Mutating a minibinder against a Dabb family protein

The target was a Dabb family protein from Actinomycetes, possibly a single domain of it. Its site comprised a mostly polar helical surface and neighbouring residues on β-strands. The binder was a helical design of 63 residues. All structures and changes in binding described here came from computation, and none was measured.

Target sequence: MSIRHIVLFKFRSGVTWADPRVAEAARMSKSHGQHIDEIQEWWAGPDVYRRDNSYDFAVMGLFADHDALSRYQAHPHHQKGTVLWRELATWIVLDLDEERARQETS

Starting binder: NLSPAELFRMGADALRNGDRDKLREMMRLMKAAGAFEFIEDLDPDNEADFERFIEEFRDVAQT

This is the structural model for those sequences.
Amino acid sequence: MSIRHIVLFKFRSGVTWADPRVAEAARMSKSHGQHIDEIQEWWAGPDVYRRDNSYDFAVMGLFADHDALSRYQAHPHHQKGTVLWRELATWIVLDLDEERARQETS
Amino acid sequence: NLSPAELFRMGADALRNGDRDKLREMMRLMKAAGAFEFIEDLDPDNEADFERFIEEFRDVAQT
Repeated sequence: MSIRHIVLFKFRSGVTWADPRVAEAARMSKSHGQHIDEIQEWWAGPDVYRRDNSYDFAVMGLFADHDALSRYQAHPHHQKGTVLWRELATWIVLDLDEERARQETS
Repeated sequence: NLSPAELFRMGADALRNGDRDKLREMMRLMKAAGAFEFIEDLDPDNEADFERFIEEFRDVAQT
């Protein structure tokens, strides 16, 4: 069962894209797809619409199964990314069953 | 020996259940395995260090 892993980041009060620490955290997160073999697909980027209830940055990854997701979370490159984000943002997470979430025309 | 991924899953379960004794056991196992870089200098028997472990691990297990 493939897992679609989604994380939405919301900057803490006073934190903006002008903060060089944000640029570093985002760069680290974007680079996970190149350093972590368990990642089958990787998307990372900022919100561009800027609604009042918008989050600021998102990552989305595809993993072969729950074990692959666990290896990703334990990976040192992922751990470093989390350390960079914890002072800058809060986040919410959603993990989908990719096959069940993909609906065939019925 | 349990893999880093298994240790992280077991730690996440203990965190969800509020099982502090299990979390301290998981901290010891993670340190022995080198599975969590940012806790290598923390002492599981020091309560301030244990609370820091919980904070660091929650952040990693939830991203």

In the starting model, the binder's first helix lay against target residues H66 to A74, and its loop at 35–38 met target Q79. Its third helix and C-terminus reached target R86 and W91. Each step was compared with the parent sequence, meaning the best design so far, and all mutations were in the binder.

The first step, P4L+F38M+T63Y, was predicted to be deleterious, and gave no reliable binding pose. Binder T63 had hydrogen bonded to target H5, H78 and T82, and F38 had rested on target Q79, K80 and V83. Tyrosine may have been too bulky at 63, but the mutations could not be separated.

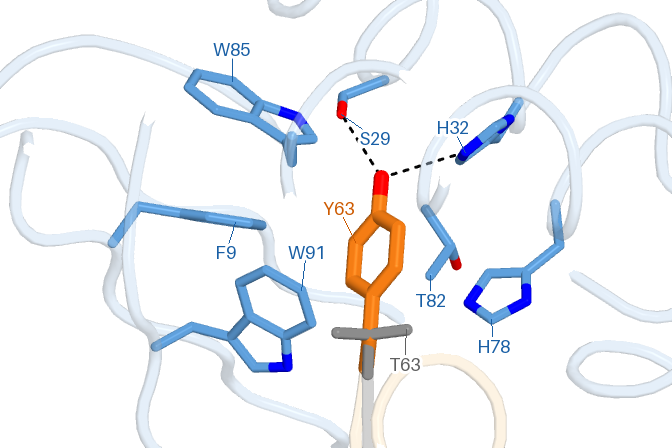
T63Y beside target H78, T82 and W91, with the old side chain gray, the new one orange and target residues blue. Here and below, any dashes link polar atoms that lie close in one sampled model; the text goes by what most predictions agree on, which may be fewer bonds.

D59L was predicted to weaken binding and left the complex uncertain. The aspartate had formed a salt bridge with target R86 while lying against W91. Leucine has a similar shape but no charge, which suggested that the ion pair mattered.

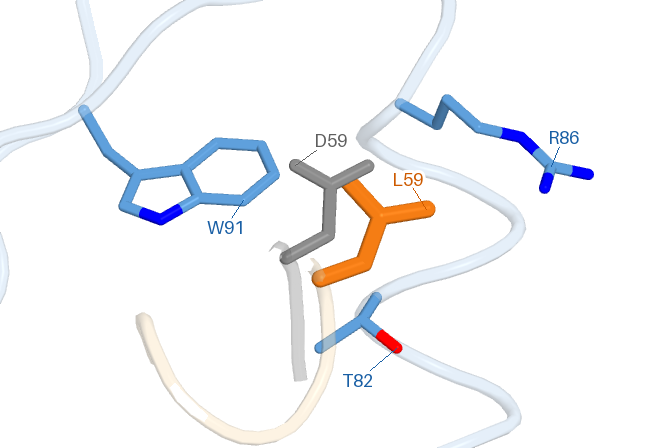
D59L with target T82, R86 and W91.

R9Y+D59Y+T63N was also predicted to be deleterious, with no dependable pose. It removed the charges behind the salt bridges from binder R9 to target D67 and from binder D59 to target R86. Either loss, or the altered hydrogen bonding group at 63, could have contributed.

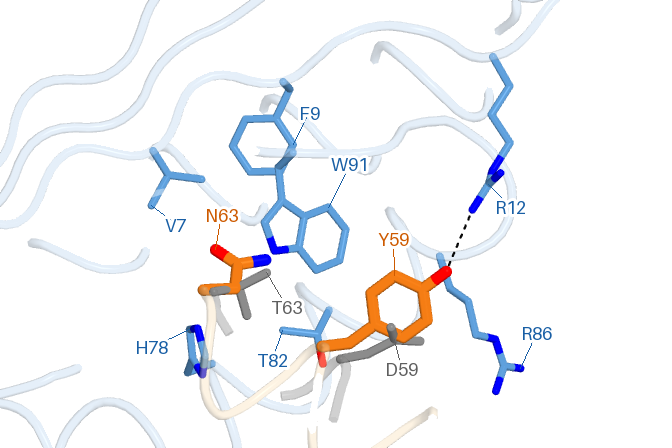
T63N and D59Y near target H78, T82, R86 and W91.

With A5K, the binder was predicted to bind more weakly and could not be placed with confidence. The alanine had sat against target S70 and R71, so lysine probably brought an unfavourable positive charge close to that arginine.

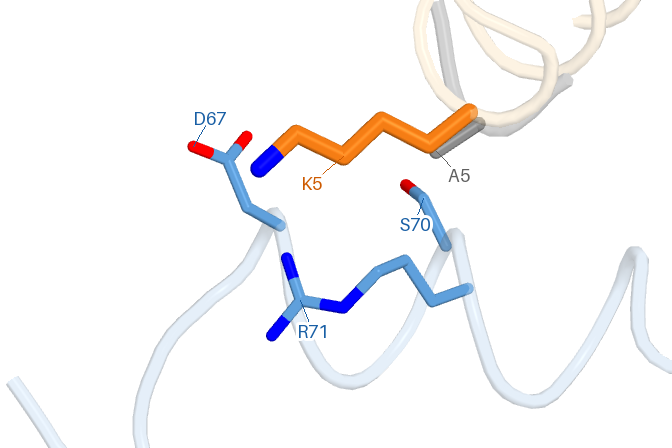
A5K laid onto the earlier design's pose, with target D67, S70 and R71.

E55M was predicted to be neutral, and the parent sequence was kept. Both side chains only grazed target R86, as expected at the edge of an interface. Binder F38 lost contact with target K80 and V83, while F8 gained contact with target S70.

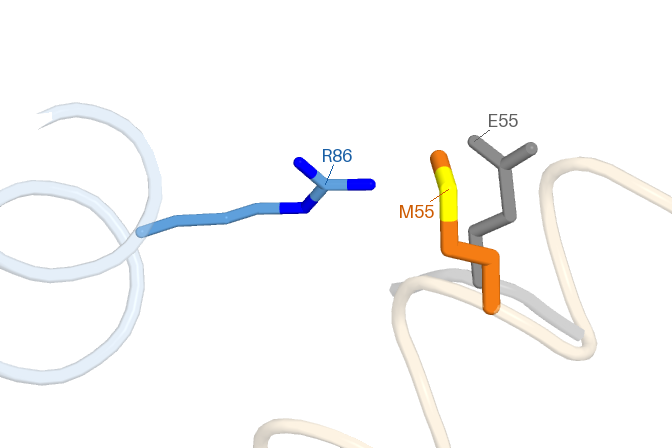
E55M beside target R86.

D59E was predicted to be deleterious and yielded no trustworthy pose. Glutamate keeps the charge but adds a methylene. Taken with D59L, this suggested that the spot between target R86 and W91 needed both a carboxylate and aspartate's short reach.

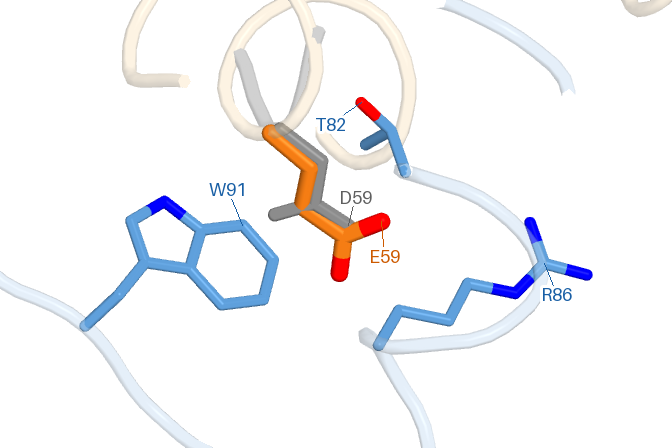
D59E with target T82, R86 and W91.

For V60Y+A61G, weaker binding was predicted, without a well-defined complex. Binder V60 had lain on target Q79 and T82, and the A61 backbone had hydrogen bonded to target Q73. A large ring might have crowded the former contact, or glycine might have loosened the helix.

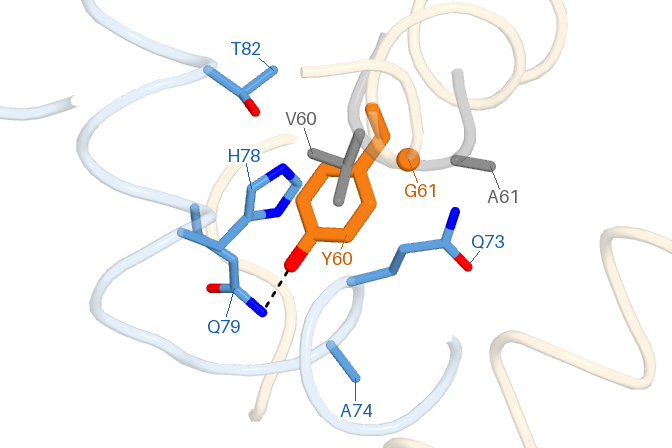
V60Y and A61G near target Q73, Q79 and T82.

F8L+A35R+D59E was predicted to be deleterious, and its placement was uncertain. Binder F8 had covered target Q73 and A74, and the A35 backbone had bonded to target Q79. Because D59E was unfavourable alone, little could be learned about the other mutations.

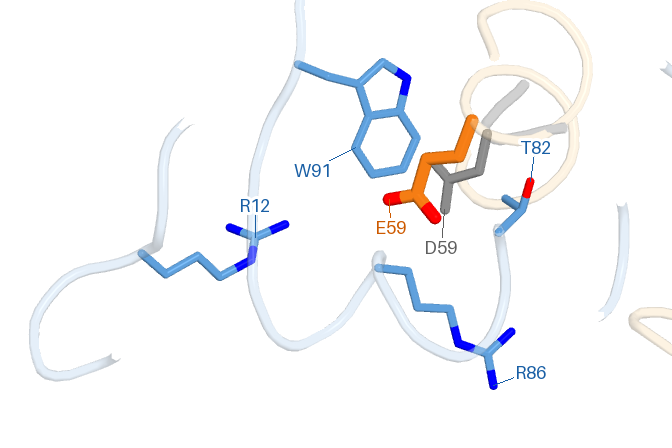
D59E among target R12, T82, R86 and W91.

A5L+F38R was predicted to bind more weakly, again without a reliable pose. It enlarged the residue facing target S70 and R71, and put a cation where phenylalanine had met target K80 and V83. Repulsion from that lysine was one possible cause.

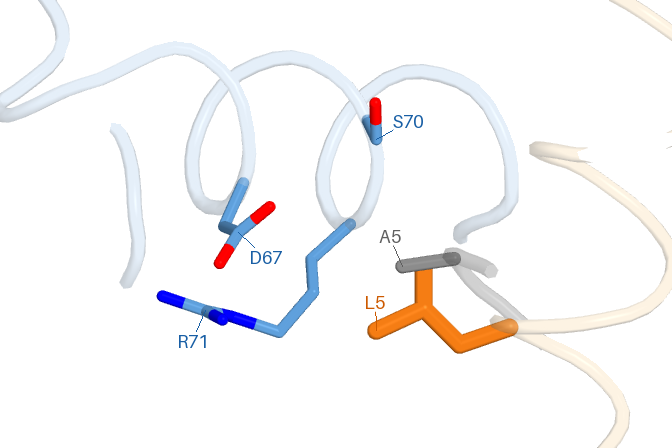
A5L with target D67, S70 and R71.

A5I+T63S was predicted to be neutral and was not carried forward. Isoleucine retained the contacts with target S70 and R71. Serine kept the bonds to target H78 and the contact with W91, but lost the bonds to H5 and T82. Much of the loop's hold on target Q79 also went, so these lost contacts seemed dispensable or compensated.

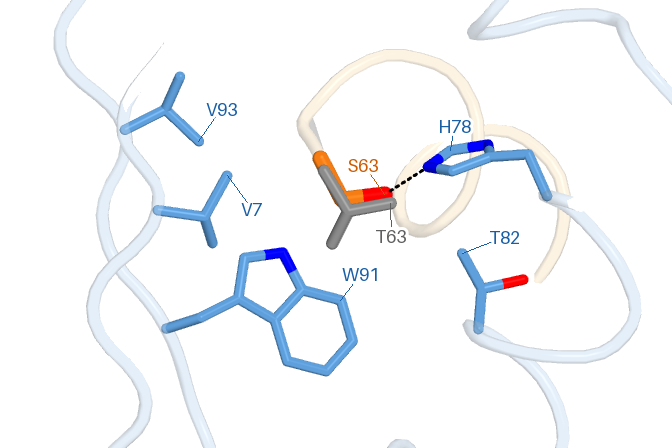
T63S near target H78, T82 and W91.

E56L was predicted to be strongly beneficial and became the parent sequence. A salt bridge to target R86 gave way to leucine packing against the same residue. Arginine has an aliphatic stem as well as a charged tip. With binder D59 already pairing with the tip, covering the stem was plausibly worth more than another acid. The gain came despite binder F36 and E37 losing contact with target Q79.

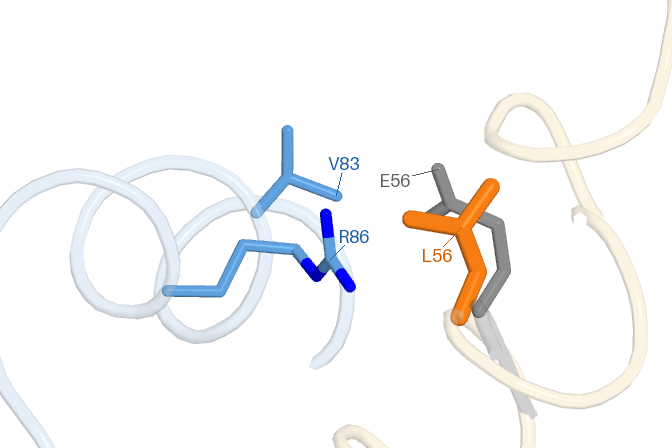
E56L beside target V83 and R86.

A35N+E55D was predicted to bind more tightly and was adopted in turn. Binder N35 kept the backbone bond to target Q79, added a hydrogen bond to the backbone of target A74, and lay against P76. D55 remained at the fringe of target R86. The contacts pointed to the asparagine, although it was not tested alone.

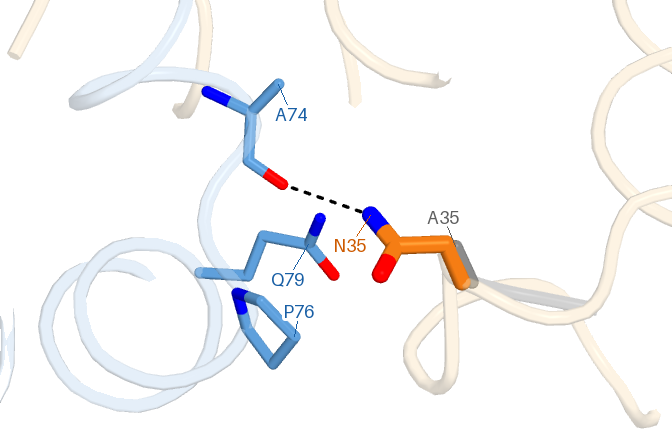
A35N with target A74, P76 and Q79.

A5L on its own was predicted to be deleterious. Leucine touched target S70 as well as R71, but binder N35 lost its contacts with target A74 and P76. The larger residue may have shifted the binder at the loop's expense.

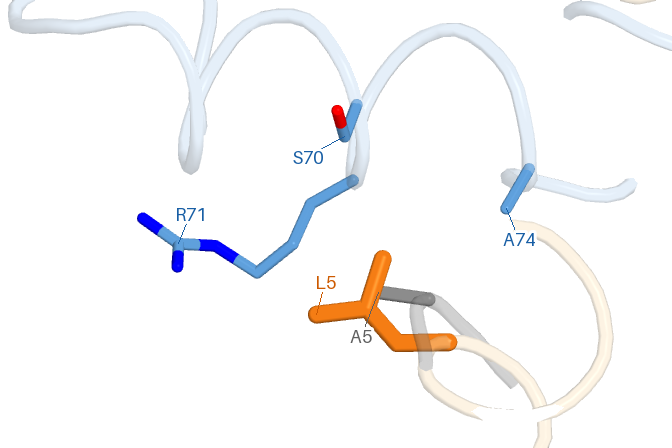
A5L beside target S70, R71 and A74.

F36M+L56F was predicted to bind far more weakly. Methionine settled onto target Q79, which binder F36 had only brushed, and F56 reached target V83 as well as R86. Meanwhile binder N35 lost target A74 and P76, and F38 lost Q79. The new packing may not have made up for the disturbed loop.

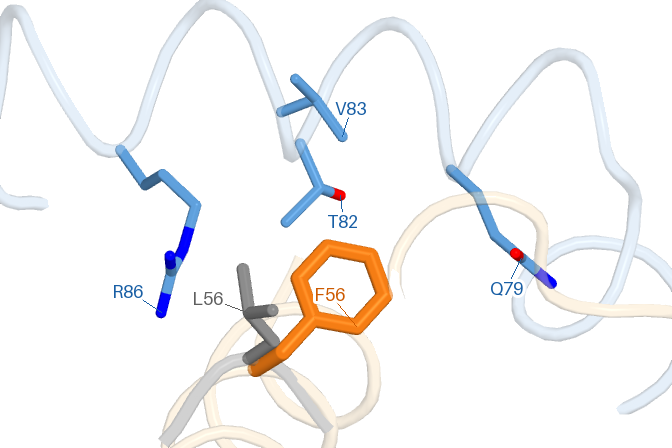
L56F near target V83 and R86.

R9H+A61H+T63L was predicted to be strongly deleterious. Histidine at 9 lost the salt bridge to target D67 and made no lasting contact, while H61 kept its backbone bond to target Q73. Leucine at 63 packed among target V7, F9, T82 and W91 but gave up the hydrogen bonds to H78 and T82. The lost polar interactions were a likely cause, though no mutation was isolated.

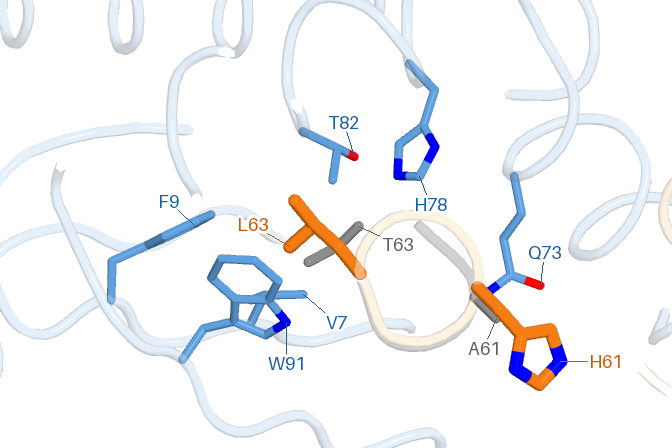
T63L and A61H with target V7, F9, Q73, H78, T82 and W91.

Much weaker binding was predicted for A5M+F38Y. Methionine spread across target D67, S70 and R71, and tyrosine added contact with target V83. However, binder N35 lost its hydrogen bonds to target A74 and Q79. As with A5L, wider contact at position 5 coincided with a poorer hold by the loop.

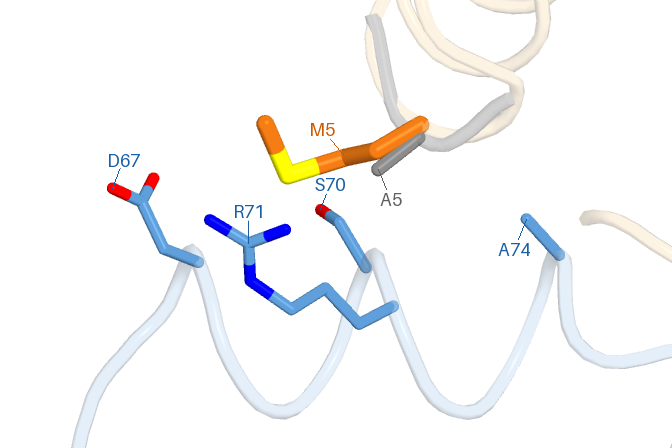
A5M with target D67, S70, R71 and A74.

L56F+V60I was predicted to be deleterious. Phenylalanine still lay on target R86, and isoleucine touched target Q79 in addition to T82, so the contacts did not explain the result. Both variants carrying L56F had fared worse, hinting that leucine fitted better, although each included another mutation.

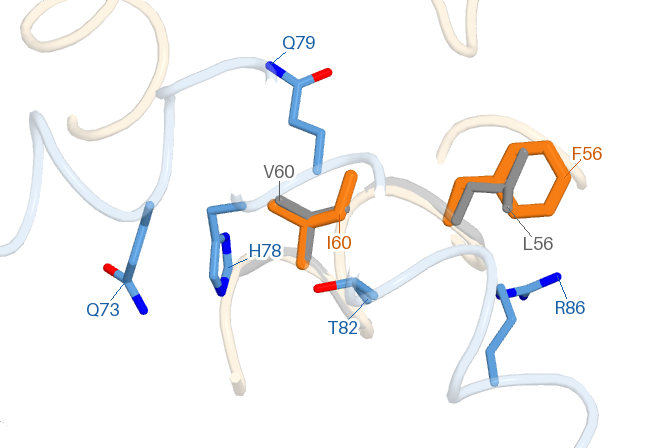
V60I and L56F near target Q79, T82 and R86.

P4F+F8M+Q62N was predicted to be beneficial and became the parent sequence. Position 4 still only skimmed target A74, M8 covered target Q73 and A74 as phenylalanine had, and N62 kept the backbone bond to target W91. Elsewhere, binder A5 regained target S70 and F36 packed against target A74. Flexible methionine may have allowed closer seating, but no single mutation could be credited.

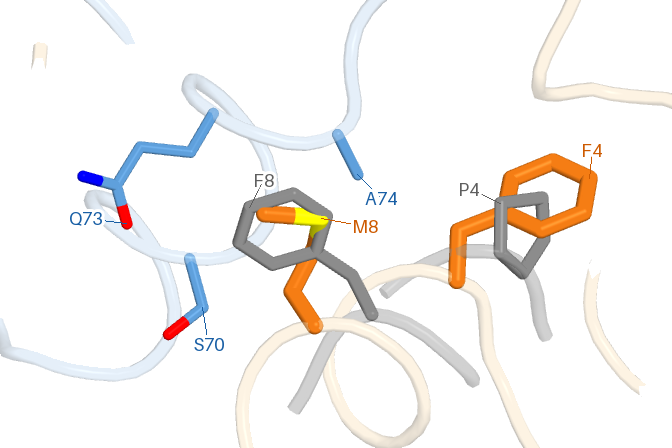
F8M and P4F near target S70, Q73 and A74.

The best design overall combined P4F+F8M+A35N+E55D+E56L+Q62N. It had a confidently modelled interface and was predicted to bind far more tightly than the starting binder.

Final binder: NLSFAELMRMGADALRNGDRDKLREMMRLMKAAGNFEFIEDLDPDNEADFERFIDLFRDVANT

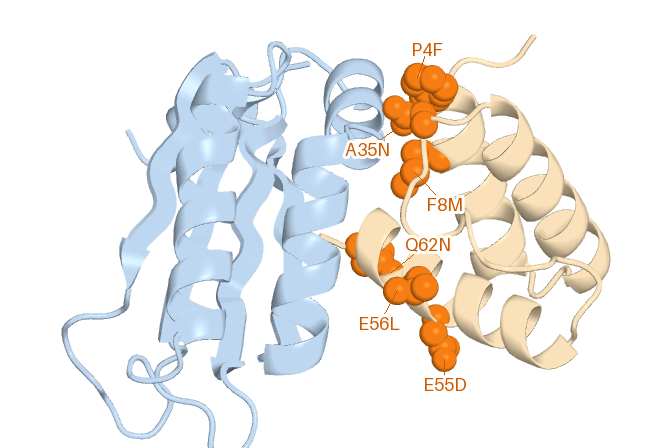
The whole final complex, with the target pale blue, the binder pale orange and side chains that differ from the start as orange spheres.

The predictions favoured a binder that met target R86 in two ways, with a short aspartate at 59 for the charge and a leucine at 56 for packing. These positions had the clearest support from single mutations. At the C-terminus, they favoured a small hydroxyl residue at 63 to bond with target H78, and valine at 60 against target T82. The backbones of binder 61 and 62 bonded to target Q73 and W91.

On the other side of the site, and largely on the evidence of combined mutations, the predictions favoured arginine at 9 for target D67 and methionine at 8 over target Q73 and A74. Asparagine at 35 suited the backbone of target A74, with phenylalanines retained at 36 and 38. Alanine was sufficient at 5, where isoleucine seemed tolerated.

The changes to avoid, by these predictions, were lysine or leucine at 5 and a longer or uncharged residue at 59. Less certainly, they included methionine at 5, phenylalanine at 56 and bulky residues at 63. Extra packing was generally unhelpful when it came at the cost of the hydrogen bonds made by binder N35 or T63.